Engineer: The target is a thioredoxin family protein from Parabasalia.

Target sequence: MAEEPTNLITFEGTVDELYQKIGGHEGPVVVKFGSTTCMPCKRLKQLLPSMARENASTLFLNVEIDQQADPKSYKDAFGITSVPNVFYFKGKDAEGKPQNLGNIVGLQIPQIKAKIAEIQ

Starting nanobody: QVQLQESGGGLVQAGGSLRLSCAASGSTSRIFAMGWYRQAPGKEREFVAGIDRDGVTFYADSVKGRFTISRDNDTVYLQMNSLKPEDTAVYYCAADLILSPTGTYFYKYWGQGTQVTVSS

Predicted complex (target, then binder):
Amino acid sequence: MAEEPTNLITFEGTVDELYQKIGGHEGPVVVKFGSTTCMPCKRLKQLLPSMARENASTLFLNVEIDQQADPKSYKDAFGITSVPNVFYFKGKDAEGKPQNLGNIVGLQIPQIKAKIAEIQ
Amino acid sequence: QVQLQESGGGLVQAGGSLRLSCAASGSTSRIFAMGWYRQAPGKEREFVAGIDRDGVTFYADSVKGRFTISRDNDTVYLQMNSLKPEDTAVYYCAADLILSPTGTYFYKYWGQGTQVTVSS
Repeated sequence: MAEEPTNLITFEGTVDELYQKIGGHEGPVVVKFGSTTCMPCKRLKQLLPSMARENASTLFLNVEIDQQADPKSYKDAFGITSVPNVFYFKGKDAEGKPQNLGNIVGLQIPQIKAKIAEIQ
Repeated sequence: QVQLQESGGGLVQAGGSLRLSCAASGSTSRIFAMGWYRQAPGKEREFVAGIDRDGVTFYADSVKGRFTISRDNDTVYLQMNSLKPEDTAVYYCAADLILSPTGTYFYKYWGQGTQVTVSS
């Protein structure tokens, strides 16, 4: 049985720690926000390993908002009103923070995969 | 509008089996996934098992190998084997509906719940 891809991580921490994890990666970063009680989120989560194997230079972070110490901080920081919600980062903005390349709301698998390919 | 009716709960000895049923009615064409959640006294509601419209199944780690979810049209079943006292809870059927044509937003409907009690 193949091991879980090393570029796929289920993240637990503060919003600041999440940004540090994003900023520490050389290359694109994909952040999936979901919850453990959201069935569409579980469907997307099942696809993450194959996406990570197909995009070895990209860091994939799975964030279960309902499992974080402060779920409201995540919703506020990223403007999340619906899950699943996939955010894309690469490089730095003018303030030196990870450059946000946009997000895709919902279970829009073709668009999610297309944007992963686009930001390589 | 979707309505969910659970049945099949009851009292069973540890090691025994139960089968829960949940029939969906109303505007069922937009159901993406159906599943089961449970809530024990004093605890938060937790995910148990789900099945989506493509037949993909999801299970909580605590029930894998003991519970099996299946679907026939708009009715889902949860076969619960090797029941333990810690499985005692009110079991809620839920359905996630797609609110937009693109699959951007989902809304969750809940059943009224059925009690499962596993005695030692």

Analyst: The structures and outcomes here are all computed predictions about the interface, not measurements.

Engineer: Numbering sequentially along each chain, take p.Asp52Asn in the nanobody's CDR2. Asp52 forms a salt bridge with target Arg43. Would the predictions prefer this variant over the parent, our starting design?

Analyst: No, the parent is predicted to bind far better. The variant has no reliable pose. Asparagine keeps the size but drops the charge, so the pairing with Arg43 probably matters.

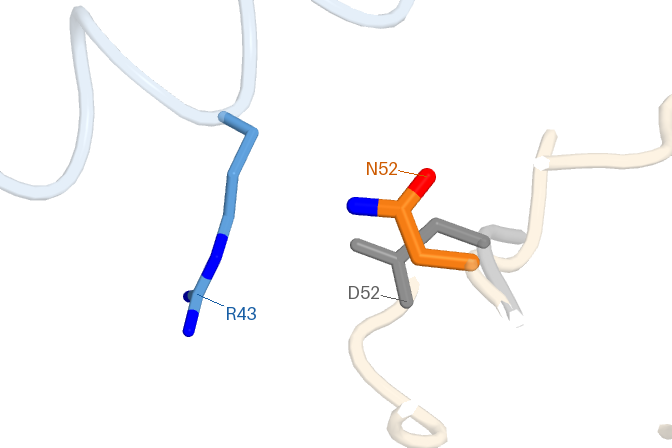
The p.Asp52Asn edit beside target Arg43, with the old side chain gray, the new one orange and target residues blue. Throughout, dashed lines are the polar contacts of just the one model drawn; a bond that most other predictions lack is treated as absent in the text.

Engineer: CDR3's Thr102 grazes target Gln108. With p.Thr102Leu, would you expect a stronger or weaker binder?

Analyst: Neither; predicted binding is comparable, so the parent stays. Leucine also just grazes Gln108, while the nanobody's Thr104 loses its hydrogen bond to that residue.

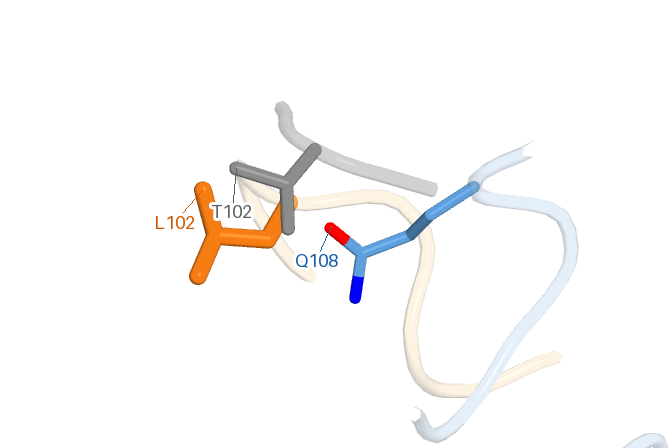
The p.Thr102Leu edit near target Gln108.

Engineer: Ala33 in CDR1 packs against target Met39. Tell me if p.Ala33Gly compromises binding.

Analyst: Yes, predicted binding is compromised. Glycine hardly reaches Met39, whose contacts shift from the nanobody's Phe47 and Asp96 to Phe32 and Phe58. The alanine methyl probably helps seat that hydrophobic side chain.

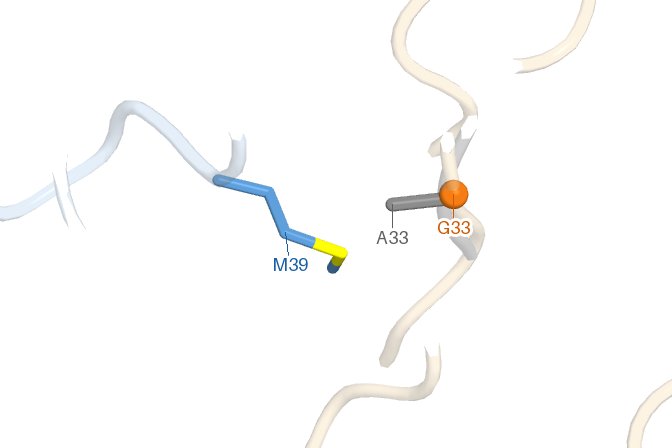
The p.Ala33Gly edit beside target Met39.

Engineer: CDR3's Tyr105 rests against target Ser82 and Val105. Does p.Tyr105Phe compromise binding relative to the parent?

Analyst: No, it matches the parent in the predictions, and is not carried forward. Phenylalanine keeps only a light touch on Ser82, so the hydroxyl and the contact it allows seem to add little.

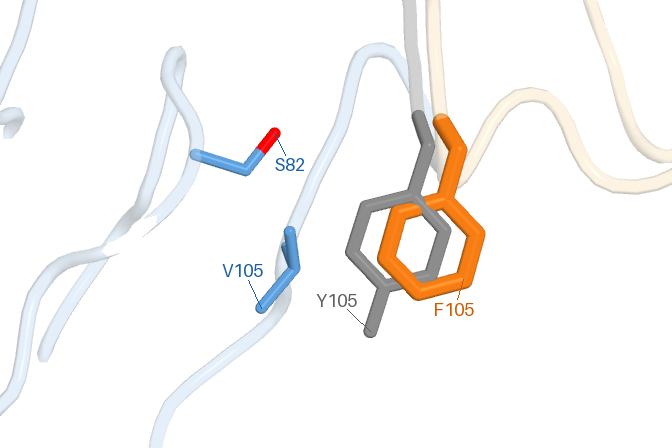
The p.Tyr105Phe edit with target Ser82 and Val105.

Engineer: CDR1's Gly35 brushes target Met39, and CDR2's Asp54 makes a salt bridge to target Arg43. Would p.Gly35Glu + p.Asp54Ser be preferred?

Analyst: No, the parent is expected to bind much better, and the variant's placement is uncertain. Glutamate may crowd Met39 with a charged group, and serine cannot form a salt bridge. Either could be responsible.

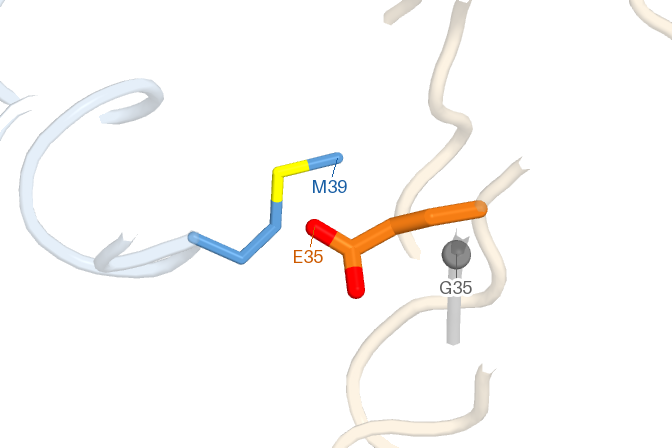
The p.Gly35Glu edit near target Met39.

Engineer: In CDR3, Asp96 packs against target Met39 and Pro40, while Ser100 has no consistent target contact. Is p.Asp96Glu + p.Ser100Asp stronger or weaker?

Analyst: Stronger, by prediction, and it becomes the parent. Glu96 has the same partners, and Asp100 makes no lasting contact either. The extra methylene at 96 might fit better against Met39 and Pro40, but the contacts don't reveal which edit helps.

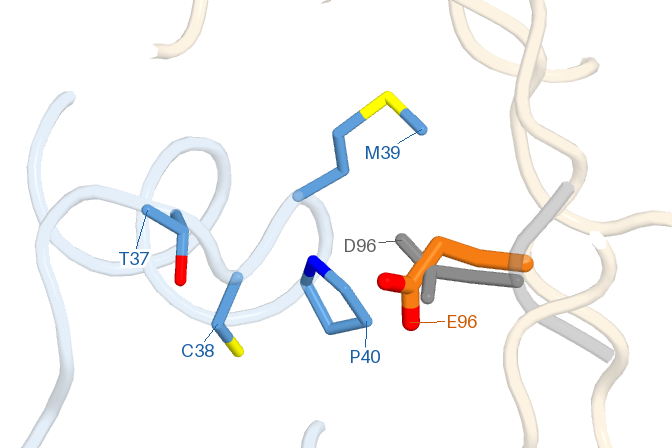
The p.Asp96Glu edit with target Thr37, Cys38, Met39 and Pro40.

Engineer: CDR1's Arg30 has no regular target partner, and Glu96 now lies against target Met39 and Pro40. Tell me if p.Arg30Ser + p.Glu96Asp compromises binding.

Analyst: Yes, modelled binding weakens. Ser30 has no regular partner either, and Asp96 keeps its packing, but the nanobody's Lys108 loses its hydrogen bond to the backbone of target Thr37. This hints that glutamate suits 96 better, although the accompanying edit prevents a clean comparison.

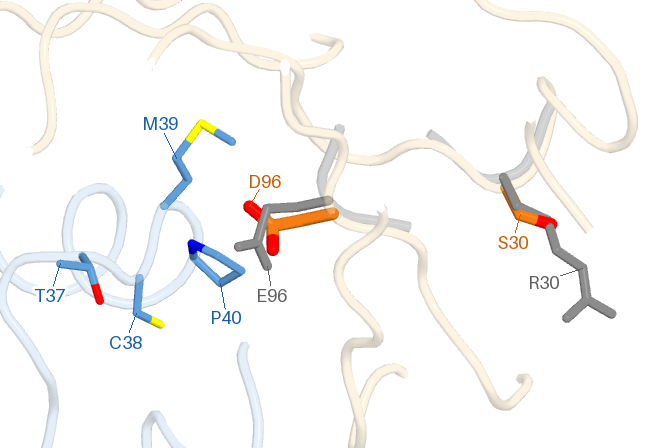
The p.Arg30Ser + p.Glu96Asp variant around target Thr37, Cys38, Met39 and Pro40.

Engineer: Back to the nanobody's Asp52 and its salt bridge with target Arg43. Does p.Asp52Glu compromise binding relative to the parent?

Analyst: Yes, severely in the predictions, with no dependable pose. Glutamate keeps the charge but reaches farther. Together with the asparagine result, this suggests the site needs both a negative charge and aspartate's short length.

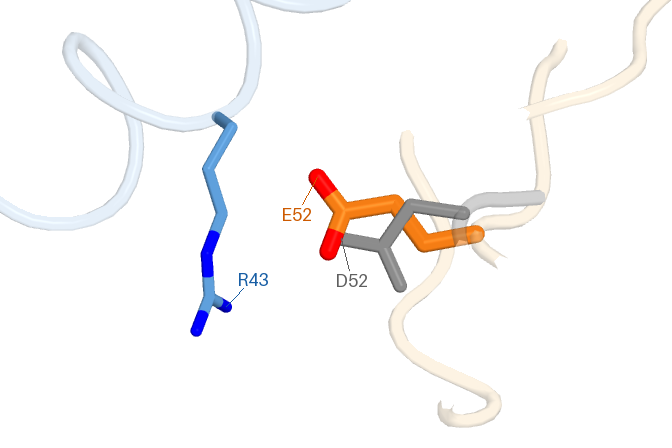
The p.Asp52Glu edit beside target Arg43.

Engineer: CDR3's Lys108 hydrogen-bonds to the backbone of target Thr37, in a loop. Would p.Lys108Asn be preferred for engaging the target?

Analyst: No, the parent has much better predicted binding. The variant cannot be placed with confidence. Asparagine can donate hydrogen bonds, but it is neutral and probably too short to stand in for lysine.

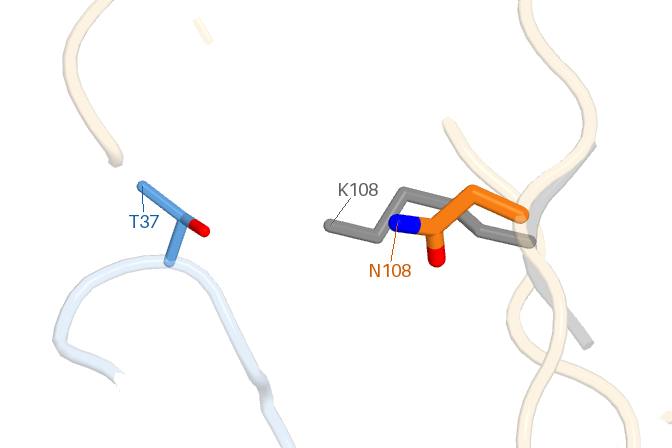
The p.Lys108Asn edit near target Thr37.

Engineer: And p.Lys108Ile, at that same link to target Thr37: stronger or weaker?

Analyst: Far weaker by prediction, again without a trustworthy pose. Isoleucine's side chain has no donor at all. Both results fit a need for a long side chain with a charged, hydrogen-bonding tip.

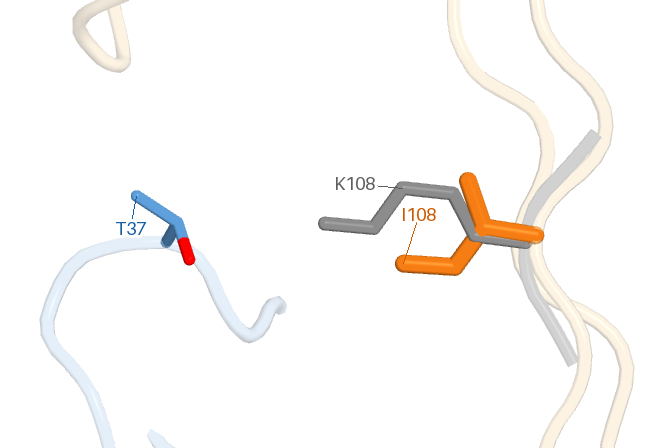
The p.Lys108Ile edit near target Thr37, laid onto the parent's pose.

Engineer: In CDR2, Val56 leans on target Arg43, and Phe58 lies along the target helix bearing Lys42, Arg43 and Gln46. Tell me if p.Val56Tyr + p.Phe58Arg compromises binding.

Analyst: Yes, expected binding drops sharply and the pose is unresolved. Arginine would bring positive charge to an already positive patch, and tyrosine might crowd Arg43. Their effects can't be separated.

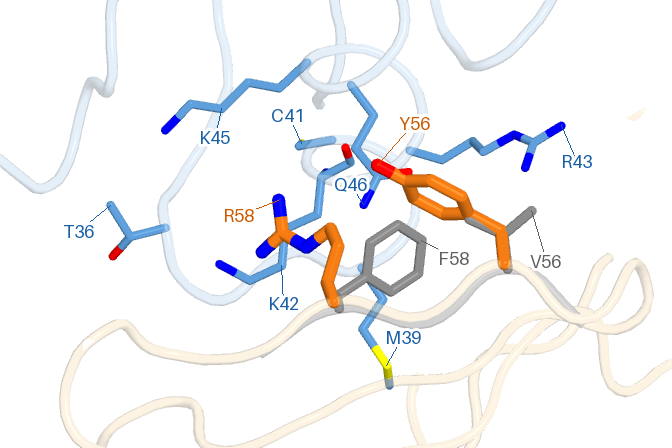
The p.Val56Tyr + p.Phe58Arg variant laid onto the parent's pose, with target residues including Met39, Lys42, Arg43 and Gln46.

Engineer: The nanobody's Gly35 and Thr102 lightly touch target Met39 and Gln108, respectively. Does p.Gly35Val + p.Thr102His compromise binding?

Analyst: Yes, heavily, according to predictions that give no convincing pose. Both variants that add a side chain at 35 fare badly, suggesting little room beside Met39, though each carries a second edit.

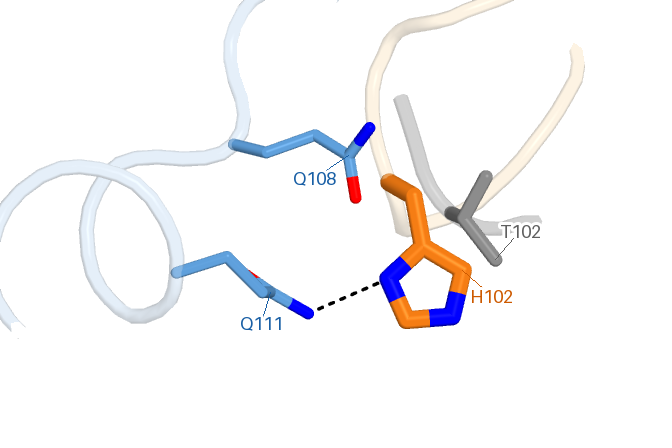
The p.Thr102His edit near target Gln108 and Gln111.

Engineer: The nanobody's Phe58 covers target Lys42, Arg43 and Gln46, and its Tyr105 now packs on target Ser82. Would p.Phe58Ile + p.Tyr105Asp be preferred over the parent?

Analyst: No, computed binding strongly favors the parent, and the variant's position is unsettled. Two aromatic rings go at once. Isoleucine may cover the helix poorly, and aspartate may leave a charge where a ring sat, but neither is isolated.

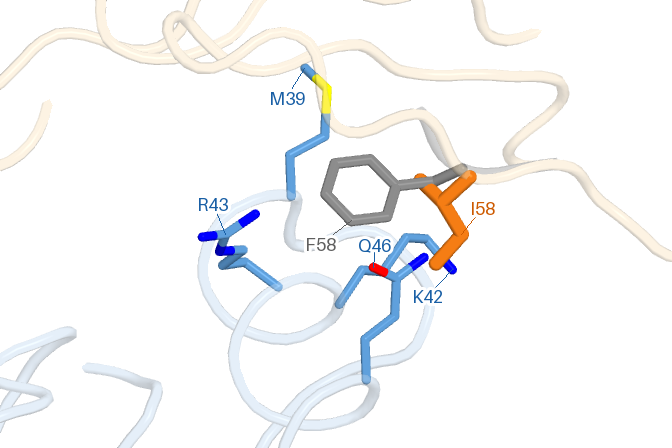
The p.Phe58Ile edit laid onto the parent's pose, with target Met39, Lys42, Arg43 and Gln46.

Engineer: The nanobody's Thr102 still just brushes target Gln108. Would p.Thr102Leu make the present parent stronger or weaker?

Analyst: Stronger in the predictions, so this is the new parent. Leucine lightly touches target Leu107, Gln108 and Gln111, and this time the nanobody's Thr104 keeps its hydrogen bond to Gln108. The same edit made no difference before Glu96 and Asp100 arrived, so its value may depend on how the rest of CDR3 sits.

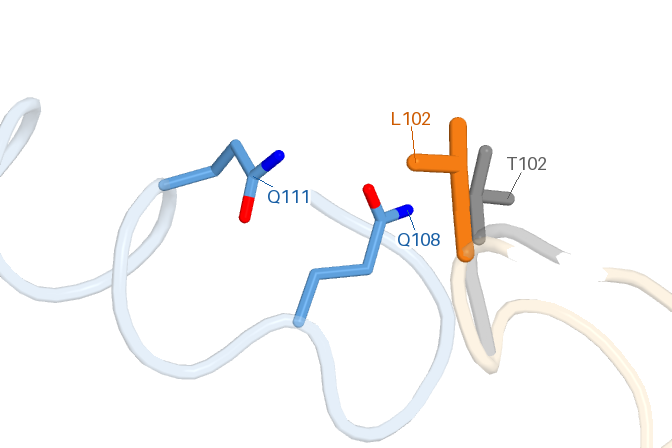
The p.Thr102Leu edit with target Gln108 and Gln111.

Engineer: The nanobody's Glu96 sits against target Met39 and Pro40, both nonpolar. Tell me if p.Glu96Phe compromises binding.

Analyst: Yes, predicted binding falls a long way. Phenylalanine packs against both residues, but the nanobody's Lys108 loses its bond to target Thr37. The acid at 96 may help position that lysine, which a ring could not do in the same way. A nonpolar neighbor does not always call for a nonpolar side chain.

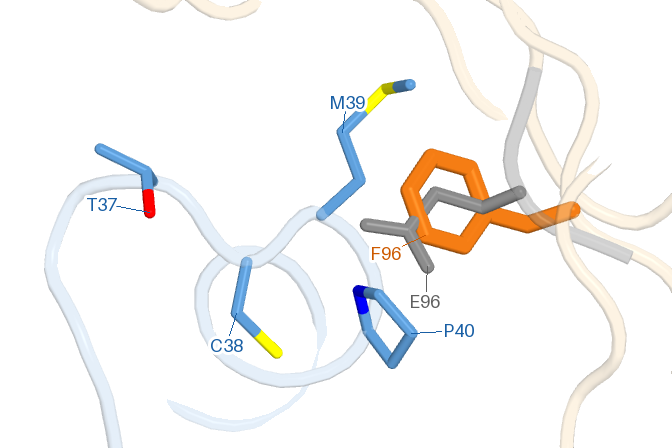
The p.Glu96Phe edit with target Thr37, Cys38, Met39 and Pro40.

Engineer: Consider p.Phe58Tyr + p.Lys108Leu, changing the ring over target Lys42, Arg43 and Gln46 and the donor to target Thr37. Does it compromise binding relative to the parent?

Analyst: Yes, greatly, as modelled. Tyr58 retains those helix contacts, whereas Leu108 loses the hydrogen bond and only skims target Met39. The single edits at 108 make leucine the likelier cause, though tyrosine isn't cleared.

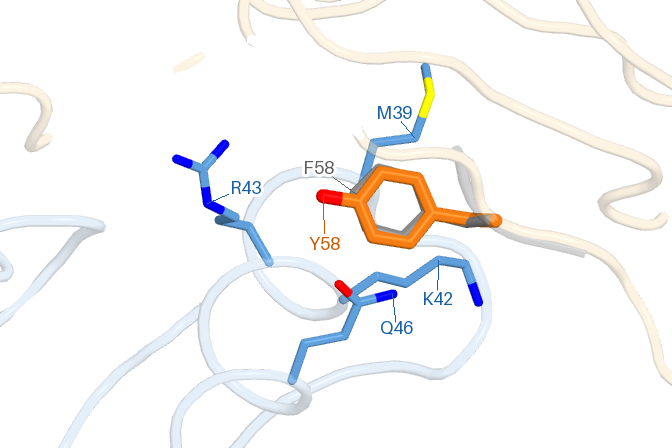
The p.Phe58Tyr edit with target Met39, Lys42, Arg43 and Gln46.

Engineer: CDR1's Phe32 packs against target Pro40, Arg43 and Leu107. Would p.Phe32Leu be preferred?

Analyst: No, the parent is predicted to bind far better. Leucine keeps Pro40 and Leu107 but loses Arg43, and a new contact between the nanobody's Phe106 and target Gly106 doesn't compensate. The ring probably supplies both reach and a flat face that suits arginine.

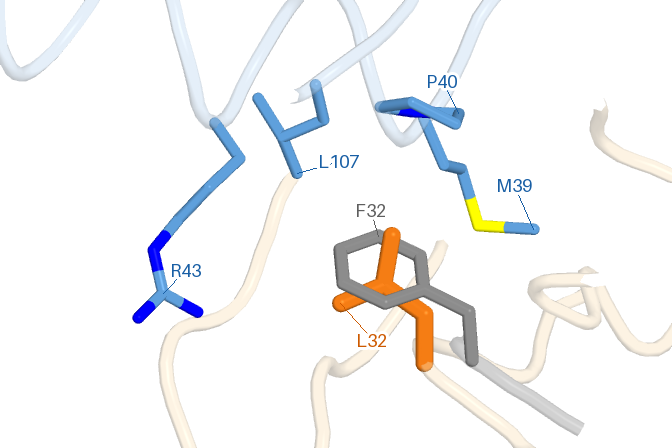
The p.Phe32Leu edit with target Met39, Pro40, Arg43 and Leu107.

Engineer: The nanobody's Asp52 pairs with target Arg43, and its Glu96 packs against target Met39 and Pro40. Is p.Asp52Met + p.Glu96Pro stronger or weaker?

Analyst: Much weaker by prediction, with no credible pose. Methionine cannot make the salt bridge, while proline removes another acid and constrains the CDR3 backbone. Either might be enough.

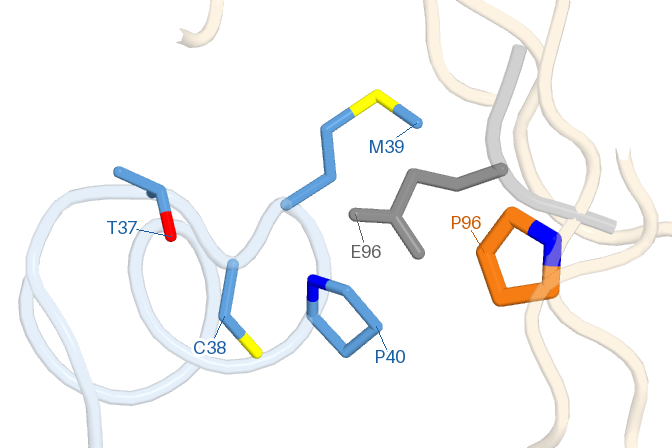
The p.Glu96Pro edit with target Thr37, Cys38, Met39 and Pro40.

Engineer: Which design comes out best overall?

Analyst: The one carrying p.Asp96Glu + p.Ser100Asp + p.Thr102Leu. It has a confidently modelled interface and is predicted to bind far better than the start.

Final nanobody: QVQLQESGGGLVQAGGSLRLSCAASGSTSRIFAMGWYRQAPGKEREFVAGIDRDGVTFYADSVKGRFTISRDNDTVYLQMNSLKPEDTAVYYCAAELILDPLGTYFYKYWGQGTQVTVSS

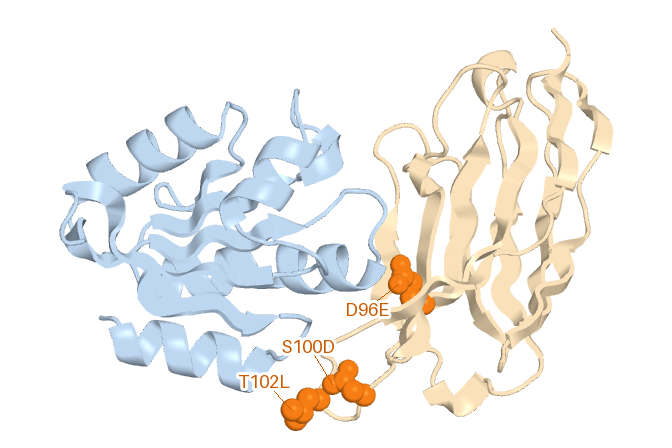
The whole final complex, with the target pale blue, the nanobody pale orange and side chains that differ from the start as orange spheres.

Engineer: What does this target want from a binder?

Analyst: The predictions favor a close fit to the target helix from Met39 to Gln46. Target Arg43 is met by the nanobody's Asp52, where charge and length both appear essential, and by Asp54 and Val56, whose separate contributions are unknown. Phe32 supplies a ring spanning target Pro40, Arg43 and Leu107, and Phe58 another along the helix. Around target Met39, the predictions favor alanine's methyl at 33 and, less certainly, glycine at 35 and glutamate at 96.

They also favor Lys108 reaching the backbone of target Thr37. On the other side, the nanobody's Gly103 and Thr104 hydrogen-bond to target Leu107 and Gln108, and Phe106 packs against target Pro40 and Leu107, though none of those three is varied. Position 105 accepts tyrosine or phenylalanine, and leucine at 102 helps in the design carrying Glu96 and Asp100.

The predictions disfavor neutralizing or lengthening Asp52, replacing Lys108 with shorter neutral residues, trimming Phe32 or Ala33, and putting a ring at 96. Bulk at 35 and positive charge at 58 also look risky, though that evidence comes only from paired edits.